Biochemist: An aspartate sits in a loop just past a short, largely nonpolar helix of our target, a DUF952 domain-containing protein from Paracholeplasma. The binder is a nanobody, numbered sequentially along its chain.

Target: MIIVNMPMALIDEQPLGISLLENNPFIHASTPELFHRVLPKLIDKTDLAIILIDETKLDSVVKYEDKNNNQLFYPHIYGPINRAAIVSIHPFVVKDGQWIPPERIASDFEF

Starting nanobody: QVQLQESGGGLVQAGGSLRLSCAASGTISSRSTMGWYRQAPGKERELVASITRRGITIYADSVKGRFTISRDNAKNTVYLQMNSLKPEDTAVYYCAVTQPSRNINGPSTTYWGQGTQVTVSS

This is the structural model for those sequences.
Amino acid sequence: MIIVNMPMALIDEQPLGISLLENNPFIHASTPELFHRVLPKLIDKTDLAIILIDETKLDSVVKYEDKNNNQLFYPHIYGPINRAAIVSIHPFVVKDGQWIPPERIASDFEF
Amino acid sequence: QVQLQESGGGLVQAGGSLRLSCAASGTISSRSTMGWYRQAPGKERELVASITRRGITIYADSVKGRFTISRDNAKNTVYLQMNSLKPEDTAVYYCAVTQPSRNINGPSTTYWGQGTQVTVSS
């Protein structure tokens, strides 16, 4: 399972993620184990959605890459996200400066 | 600039229903979302529901199955149908329009209404 965050306004794109690909050859994704590392960049944004993706159902190629040369390999989706690969879509919720993960998947995330 | 006018709040008994409306004026981006947030005394403002221009909806877990958001793009109006109301739904409800930056990596802009009080008595 991999995770994409984006503005809620983009979740109805056809194909999904086309706007994100205008300025970058891939869509940034994360894993439940690494998601805590991206939180500082997200915590002060409003109207974000979190999209949970079954990468085995993606039509686009996924590459795990270490762009920062720190031995942390993040999934990068080289193309749009087909709807069959989407497991679920959730709001990104912050309370008291802390991310509140969706209740049914909260145990999947490492903090 | 976007201006937002909420209506439909009030007092209702638990188990009852209310329908909120919010009309937006001014220029709205084709990539905007419209939504409802609420703030109870002593708590932070929280998302209730959001809807995209094409009608994809997202709900907070606490309201899923009881509340329905809808949008009339011709009128730039968003609605919140609130059913099976509980005392914990008591809050000021705010309409919001959020527009992403033209550069996707830039900050989104959110415009807020003045708020409408919803009070659910037991």
């Amino acid at each position: 399972m991999i995770i994409v965050n984006m503005p809620m306004a983009l979740i109805d794109e056809q194909p999904l993620g086309i706007s994100l690909l205008e300025n970058n050859p891939f869509i940034h994704a994360s894993t439940p184990e690494l998601f805590h590392r991206v939180l500082p960049k997200l915590i002060d944004k409003t109207d974000l959605a979190i999209i949970l993706i079954d990468e085995t159902k993606l039509d686009s190629v996924v590459k795990y890459e270490d762009k920062n040369n720190n031995q942390l390999f993040y999934p990068h989706i080289y193309g749009p996200i087909n709807r069959a690969a989407i497991v679920s879509i959730h709001p990104f919720v912050v309370k008291d400066g802390q991310w509140i993960p969706p209740e049914r998947i909260a145990s999947d995330f490492e903090f | 600039q976007v201006q937002l006018q909420e209506s439909g709040g009030g007092l209702v008994q638990a188990g009852g229903s209310l329908r909120l409306s919010c009309a937006a004026s001014g220029t709205i981006s084709s990539r905007s979302t419209m939504g409802w947030y609420r703030q109870a005394p002593g708590k932070e403002r929280e998302l209730v529901a959001s809807i995209t221009r094409r009608g994809i909806t997202i709900y907070a877990d606490s309201v899923k199955g009881r509340f329905t958001i809808s949008r009339d793009n011709a009128k730039n109006t968003v609605y919140l149908q609130m059913n099976s109301l509980k005392p914990e739904d008591t809050a000021v409800y705010y309409c919001a329009v959020t527009q992403p930056s033209r550069n996707i990596n830039g900050p989104s802009t959110t415009y807020w209404g003045q708020g409408t009080q919803v009070t659910v008595s037991s």

Structural biologist: That aspartate is D12, which faces the nanobody's CDR2. All structures and binding effects here are computed and await experimental testing. Each trial mutates the template, the best design so far.

Biochemist: Is the R31D+R54Y variant predicted to bind more tightly or more loosely?

Structural biologist: Far more loosely. In the template, CDR1's R31 hydrogen-bonds to target S19, and CDR2's R54 holds target D12. The variant has no reliable pose. Removing two positive charges beside an acidic surface may hurt, but the mutations can't be separated.

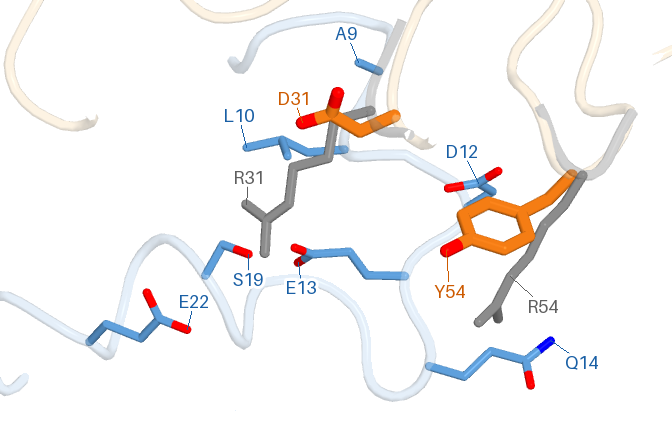
R31D+R54Y laid onto the template's pose near target D12, S19 and E22, with old side chains gray, new ones orange and target residues blue. Each close-up shows one of several predicted models, with close polar atoms joined by dashes; only those that persist from model to model count as bonds in the text.

Biochemist: Is T52H bad news for binding?

Structural biologist: Yes, very bad, the prediction says. This CDR2 threonine rests against target I11 and D12 and hydrogen-bonds to D12. Histidine leaves the pose uncertain, probably because its ring is too large.

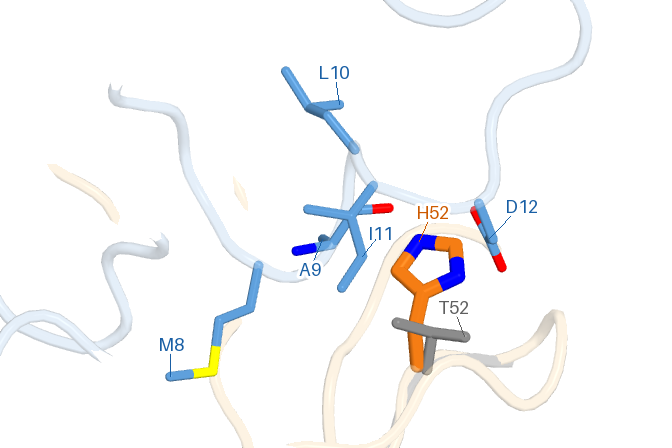
T52H overlaid on the template's pose beside target I11 and D12.

Biochemist: Does N105G, in CDR3, do anything?

Structural biologist: Yes, it weakens predicted binding. Asparagine only grazes target K45, which hardly explains why the pose becomes unreliable. Glycine may make the loop too flexible.

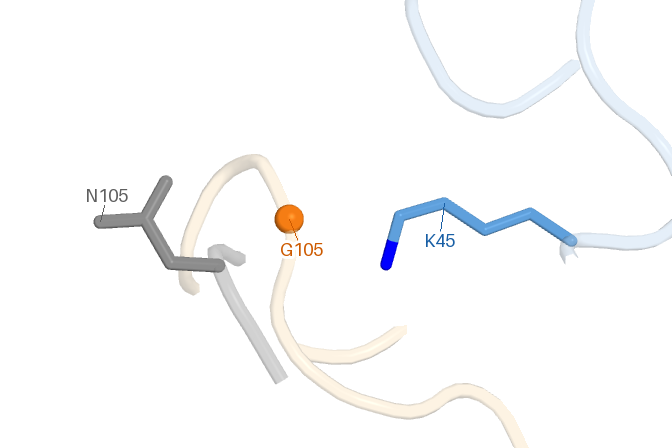
N105G near target K45.

Biochemist: Does I58L push affinity up or down?

Structural biologist: Up, as computed, so it becomes the template. CDR2's isoleucine touches target M8, I11, I89 and P91; leucine trades I11 for A49 and H90. Branching farther from the backbone seems to suit this largely nonpolar patch.

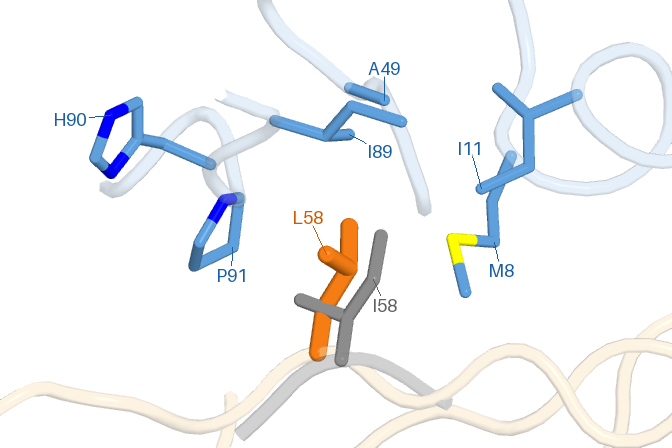
I58L among target M8, I11, A49, I89, H90 and P91.

Biochemist: Would S32G+R54Y be worth keeping?

Structural biologist: No, predicted binding falls sharply. CDR1's S32 has no stable contact, while R54 engages target D12 and Q14. The variant settles into no dependable pose. Both failures involving R54Y cast suspicion on tyrosine without isolating it.

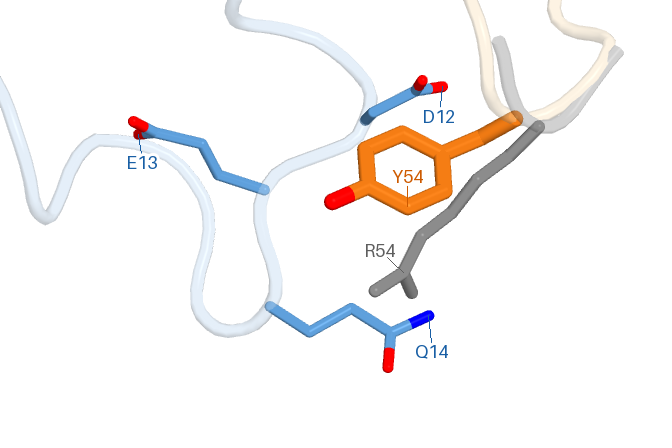
R54Y superimposed on the template's pose by target D12, E13 and Q14.

Biochemist: Is P100W tighter or looser?

Structural biologist: Tighter in the prediction, and it carries forward. CDR3's proline touches target A9, whereas tryptophan lies against P7. Its broad ring probably covers more nonpolar surface. Binder R31 also gains a salt bridge to target E22, and L58 reaches target I11.

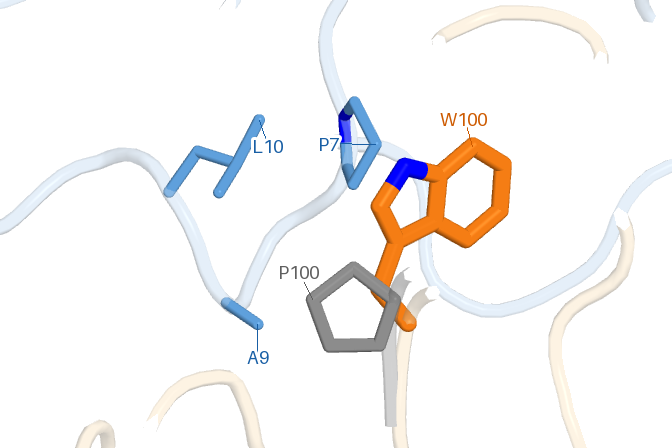
P100W beside target P7, A9 and L10.

Biochemist: Is L58K+T110H bad news?

Structural biologist: Yes, a severe predicted loss, with no trustworthy pose. L58 covers the target patch around M8 and I89, while CDR3's T110 has no lasting contact. Burying lysine's charge is the likelier problem, though histidine could contribute.

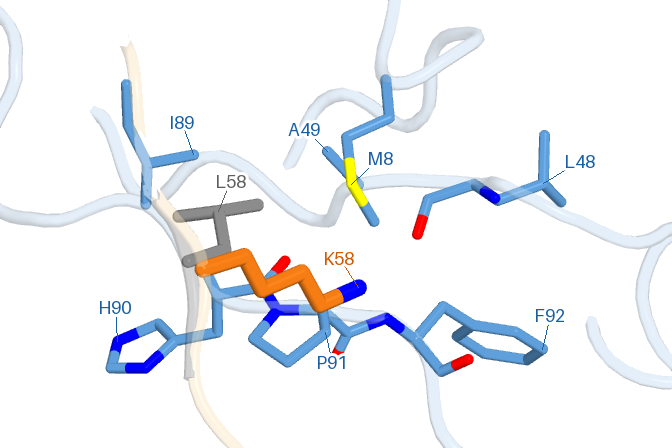
L58K placed on the template's pose near target M8, I89, H90 and P91.

Biochemist: Does R31K+Y59F change anything?

Structural biologist: Yes, it strengthens computed binding, and both mutations stay. Lysine keeps arginine's contact with target L10 but swaps the S19 and E22 bonds for a salt bridge to E13. In CDR2, either ring at 59 just brushes target P91. Binder W100 extends to target L10 and S19, and binder R102 pairs with target E22. Neither mutation can claim the gain alone.

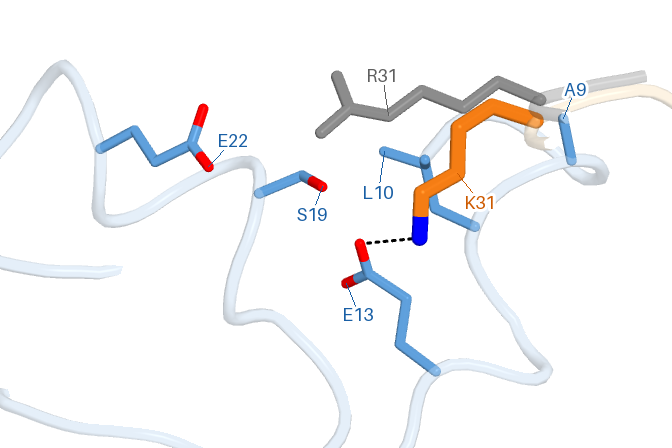
R31K near target L10, E13, S19 and E22.

Biochemist: Does S29L move affinity up or down?

Structural biologist: Neither way, the prediction suggests, so S29 stays. Neither side chain at this CDR1 position holds the target. Binder I104 gains contact with target S19 and L20, while W100 loses L10 and S19.

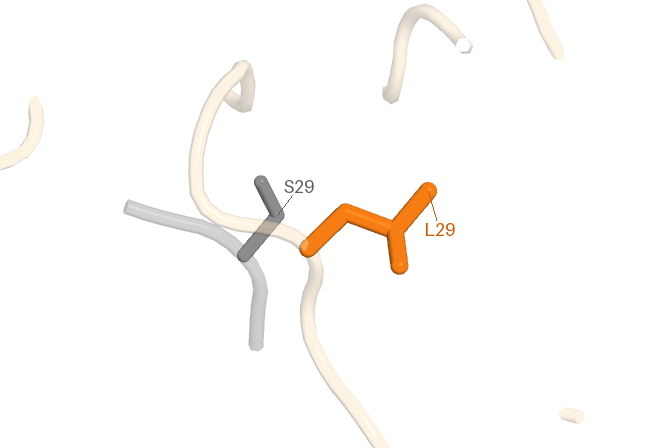
S29L, with no target residue near enough to draw.

Biochemist: Would T33P+S50E be worth adopting?

Structural biologist: No, modelled binding drops steeply. CDR1's T33 touches target M8 and A9 and hydrogen-bonds to D47; CDR2's S50 skims M8 and D47. The variant's pose is unresolved. Proline removes a hydroxyl and glutamate could repel D47, so either might be responsible.

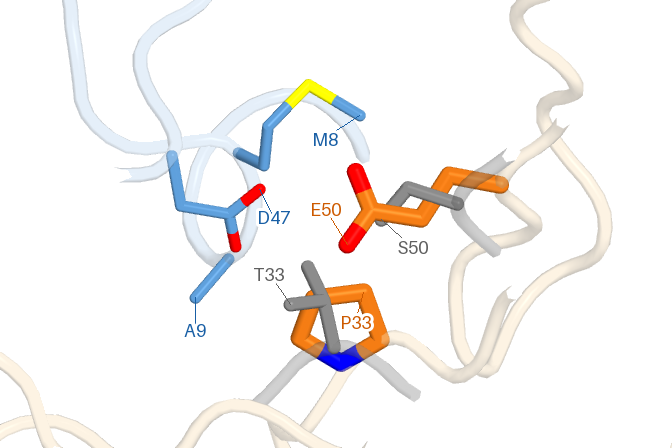
T33P+S50E beside target M8, A9 and D47.

Biochemist: Does T98L+R102G bind more tightly or more loosely?

Structural biologist: More tightly, as modelled, making this CDR3 pair part of the template. Leucine rests on target D47 as threonine did, and glycine gives up arginine's bonds to target E22 and N23. Binder S108 now hydrogen-bonds to D47 through both backbone and side chain, while T33 lets go of it. The loop may settle better, though I can't divide the credit.

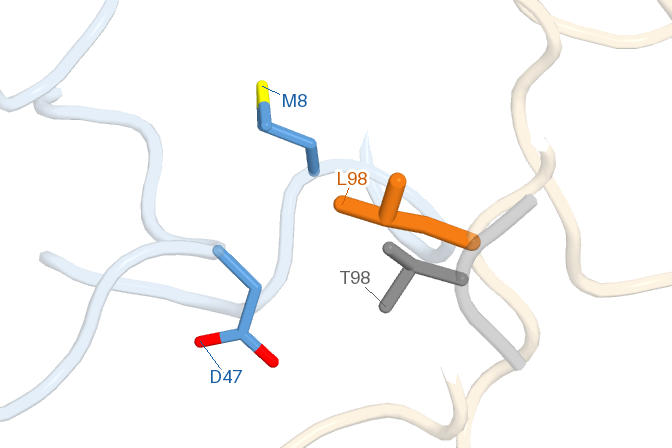
T98L near target M8 and D47.

Biochemist: Is R54G bad news?

Structural biologist: Neither good nor bad in the prediction, and arginine stays. Glycine loses the packing against target D12 and Q14 but keeps a backbone hydrogen bond to D12. The backbone apparently matters more here than the charge.

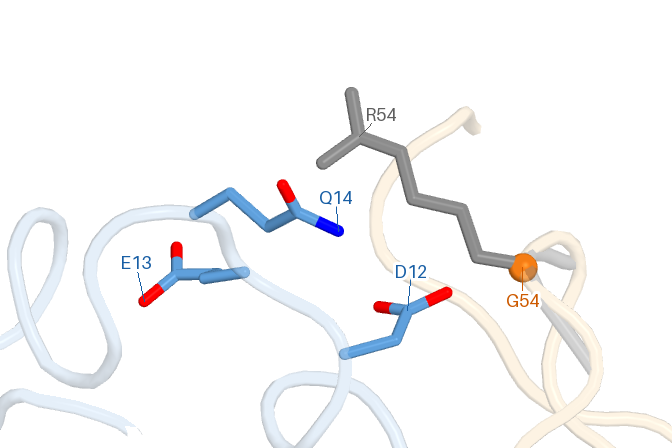
R54G next to target D12, E13 and Q14.

Biochemist: Does N105S do anything to binding?

Structural biologist: Not really; it is computed as neutral and isn't adopted. Asparagine's glancing contact with target K45 becomes a hydrogen bond from the serine's backbone. Given glycine's result, a small side chain may suffice to steady the loop.

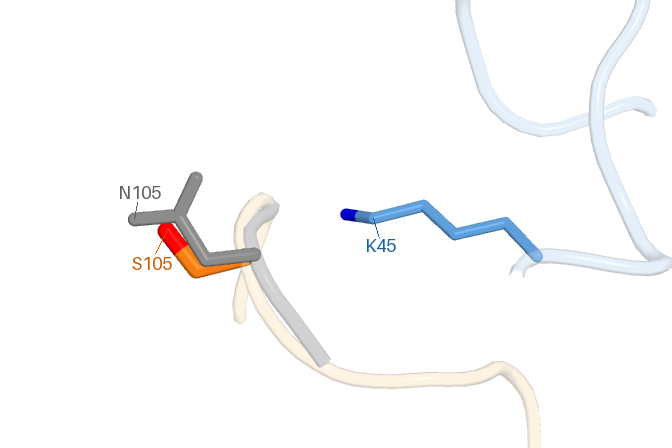
N105S beside target K45.

Biochemist: Does S32D send affinity up or down?

Structural biologist: Down, by prediction. Both residues only graze target A9, but binder K31 leaves target L10, and S108 loses its backbone bond to target D47. Extra negative charge may be unwelcome near this acidic face.

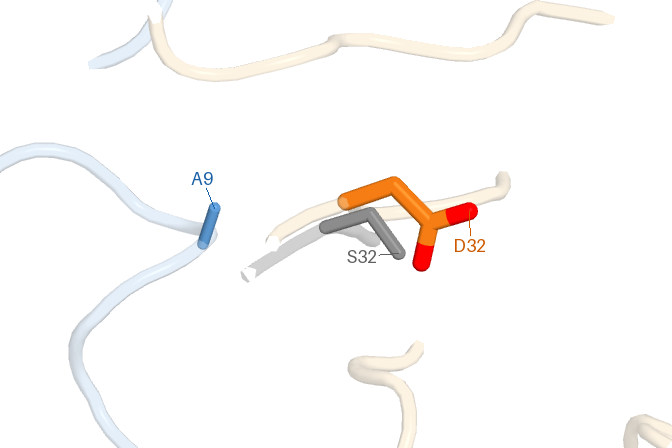
S32D near target A9.

Biochemist: Is the reversal W100P worth keeping?

Structural biologist: No, predicted binding declines greatly. Tryptophan spans target P7, L10 and S19, while proline reaches only A9. Binder K31 also loses target L10. This supports the idea that the large ring anchors CDR3.

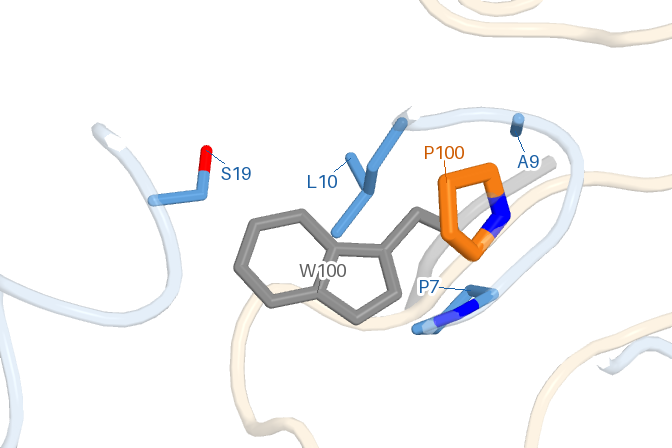
W100P among target P7, A9, L10 and S19.

Biochemist: Is R54N tighter or looser?

Structural biologist: Neither; predicted affinity about matches the template, which stands. Asparagine keeps arginine's hydrogen bonds and packing with target D12 and loses only Q14. Again the positive charge looks dispensable.

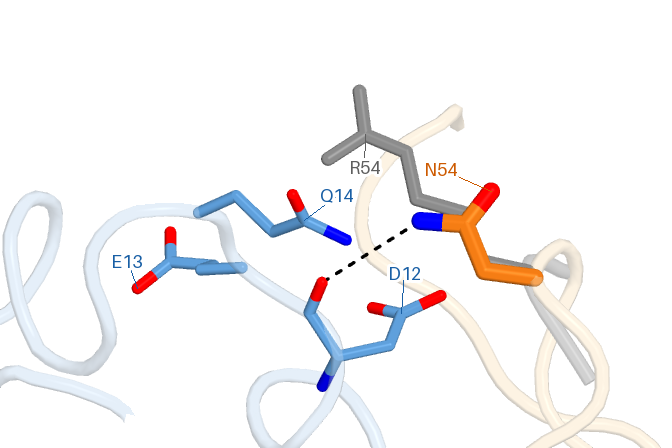
R54N by target D12, E13 and Q14.

Biochemist: Is K31M+T52Y bad news?

Structural biologist: Yes, binding is expected to be much weaker, and no firm pose emerges. In the template, K31 touches target L10 and hydrogen-bonds to S19, which methionine could hardly do. Tyrosine may crowd target I11 and D12 where T52 fits, echoing histidine. Either could do the damage.

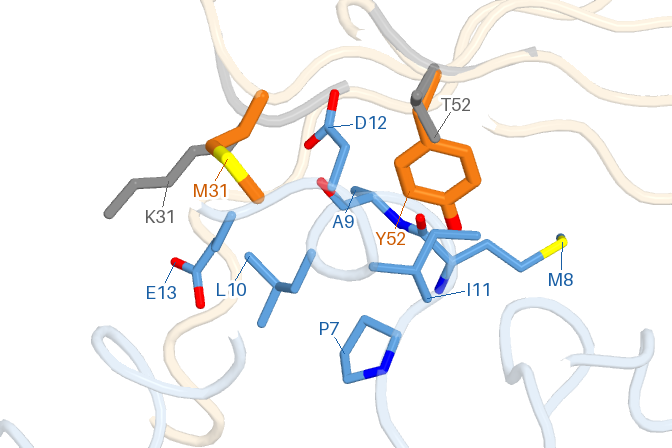
K31M+T52Y laid over the template's pose near target L10, I11, D12 and E13.

Biochemist: Does K31S have any effect?

Structural biologist: Yes, it greatly weakens predicted binding. Serine loses lysine's contacts with target L10 and S19 and merely brushes A9. Binder S108 also loses its backbone bond to target D47. This position seems to need reach, and probably positive charge.

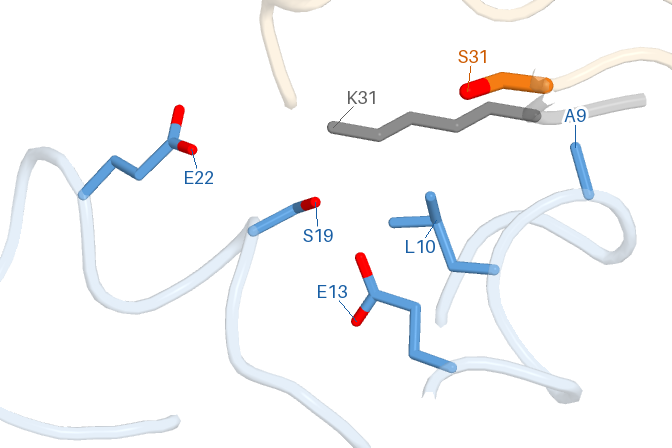
K31S near target A9, L10, E13, S19 and E22.

Biochemist: Which design comes out best overall?

Structural biologist: The one carrying R31K+I58L+Y59F+T98L+P100W+R102G. It has a confidently modelled interface and is predicted to bind far better than the start.

Final nanobody: QVQLQESGGGLVQAGGSLRLSCAASGTISSKSTMGWYRQAPGKERELVASITRRGITLFADSVKGRFTISRDNAKNTVYLQMNSLKPEDTAVYYCAVLQWSGNINGPSTTYWGQGTQVTVSS

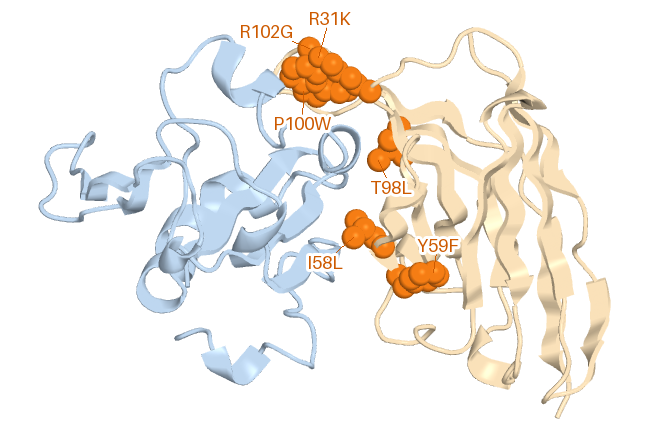
The final complex, with the target pale blue, the nanobody pale orange and side chains that differ from the start as orange spheres.

Biochemist: So what does this target want from a binder?

Structural biologist: The predictions favor two nonpolar anchors: leucine at 58 against target M8, I11 and I89 to P91, and tryptophan at 100 across target P7, L10 and S19. They favor a long, positive side chain at 31, reaching target L10 and S19 near the acidic E13 and E22. Target D12 suits a small hydrogen-bonding threonine at 52 and the backbone at 54, where arginine, asparagine and glycine all serve. Target D47 is met by L98 and S108, an arrangement that arrives with T98L+R102G.

They argue against a ring at 52, shrinking 31 or 100, aspartate at 32 and glycine at 105. Lysine at 58, tyrosine at 54, proline at 33 and glutamate at 50 are also suspect, though each appears only alongside another mutation.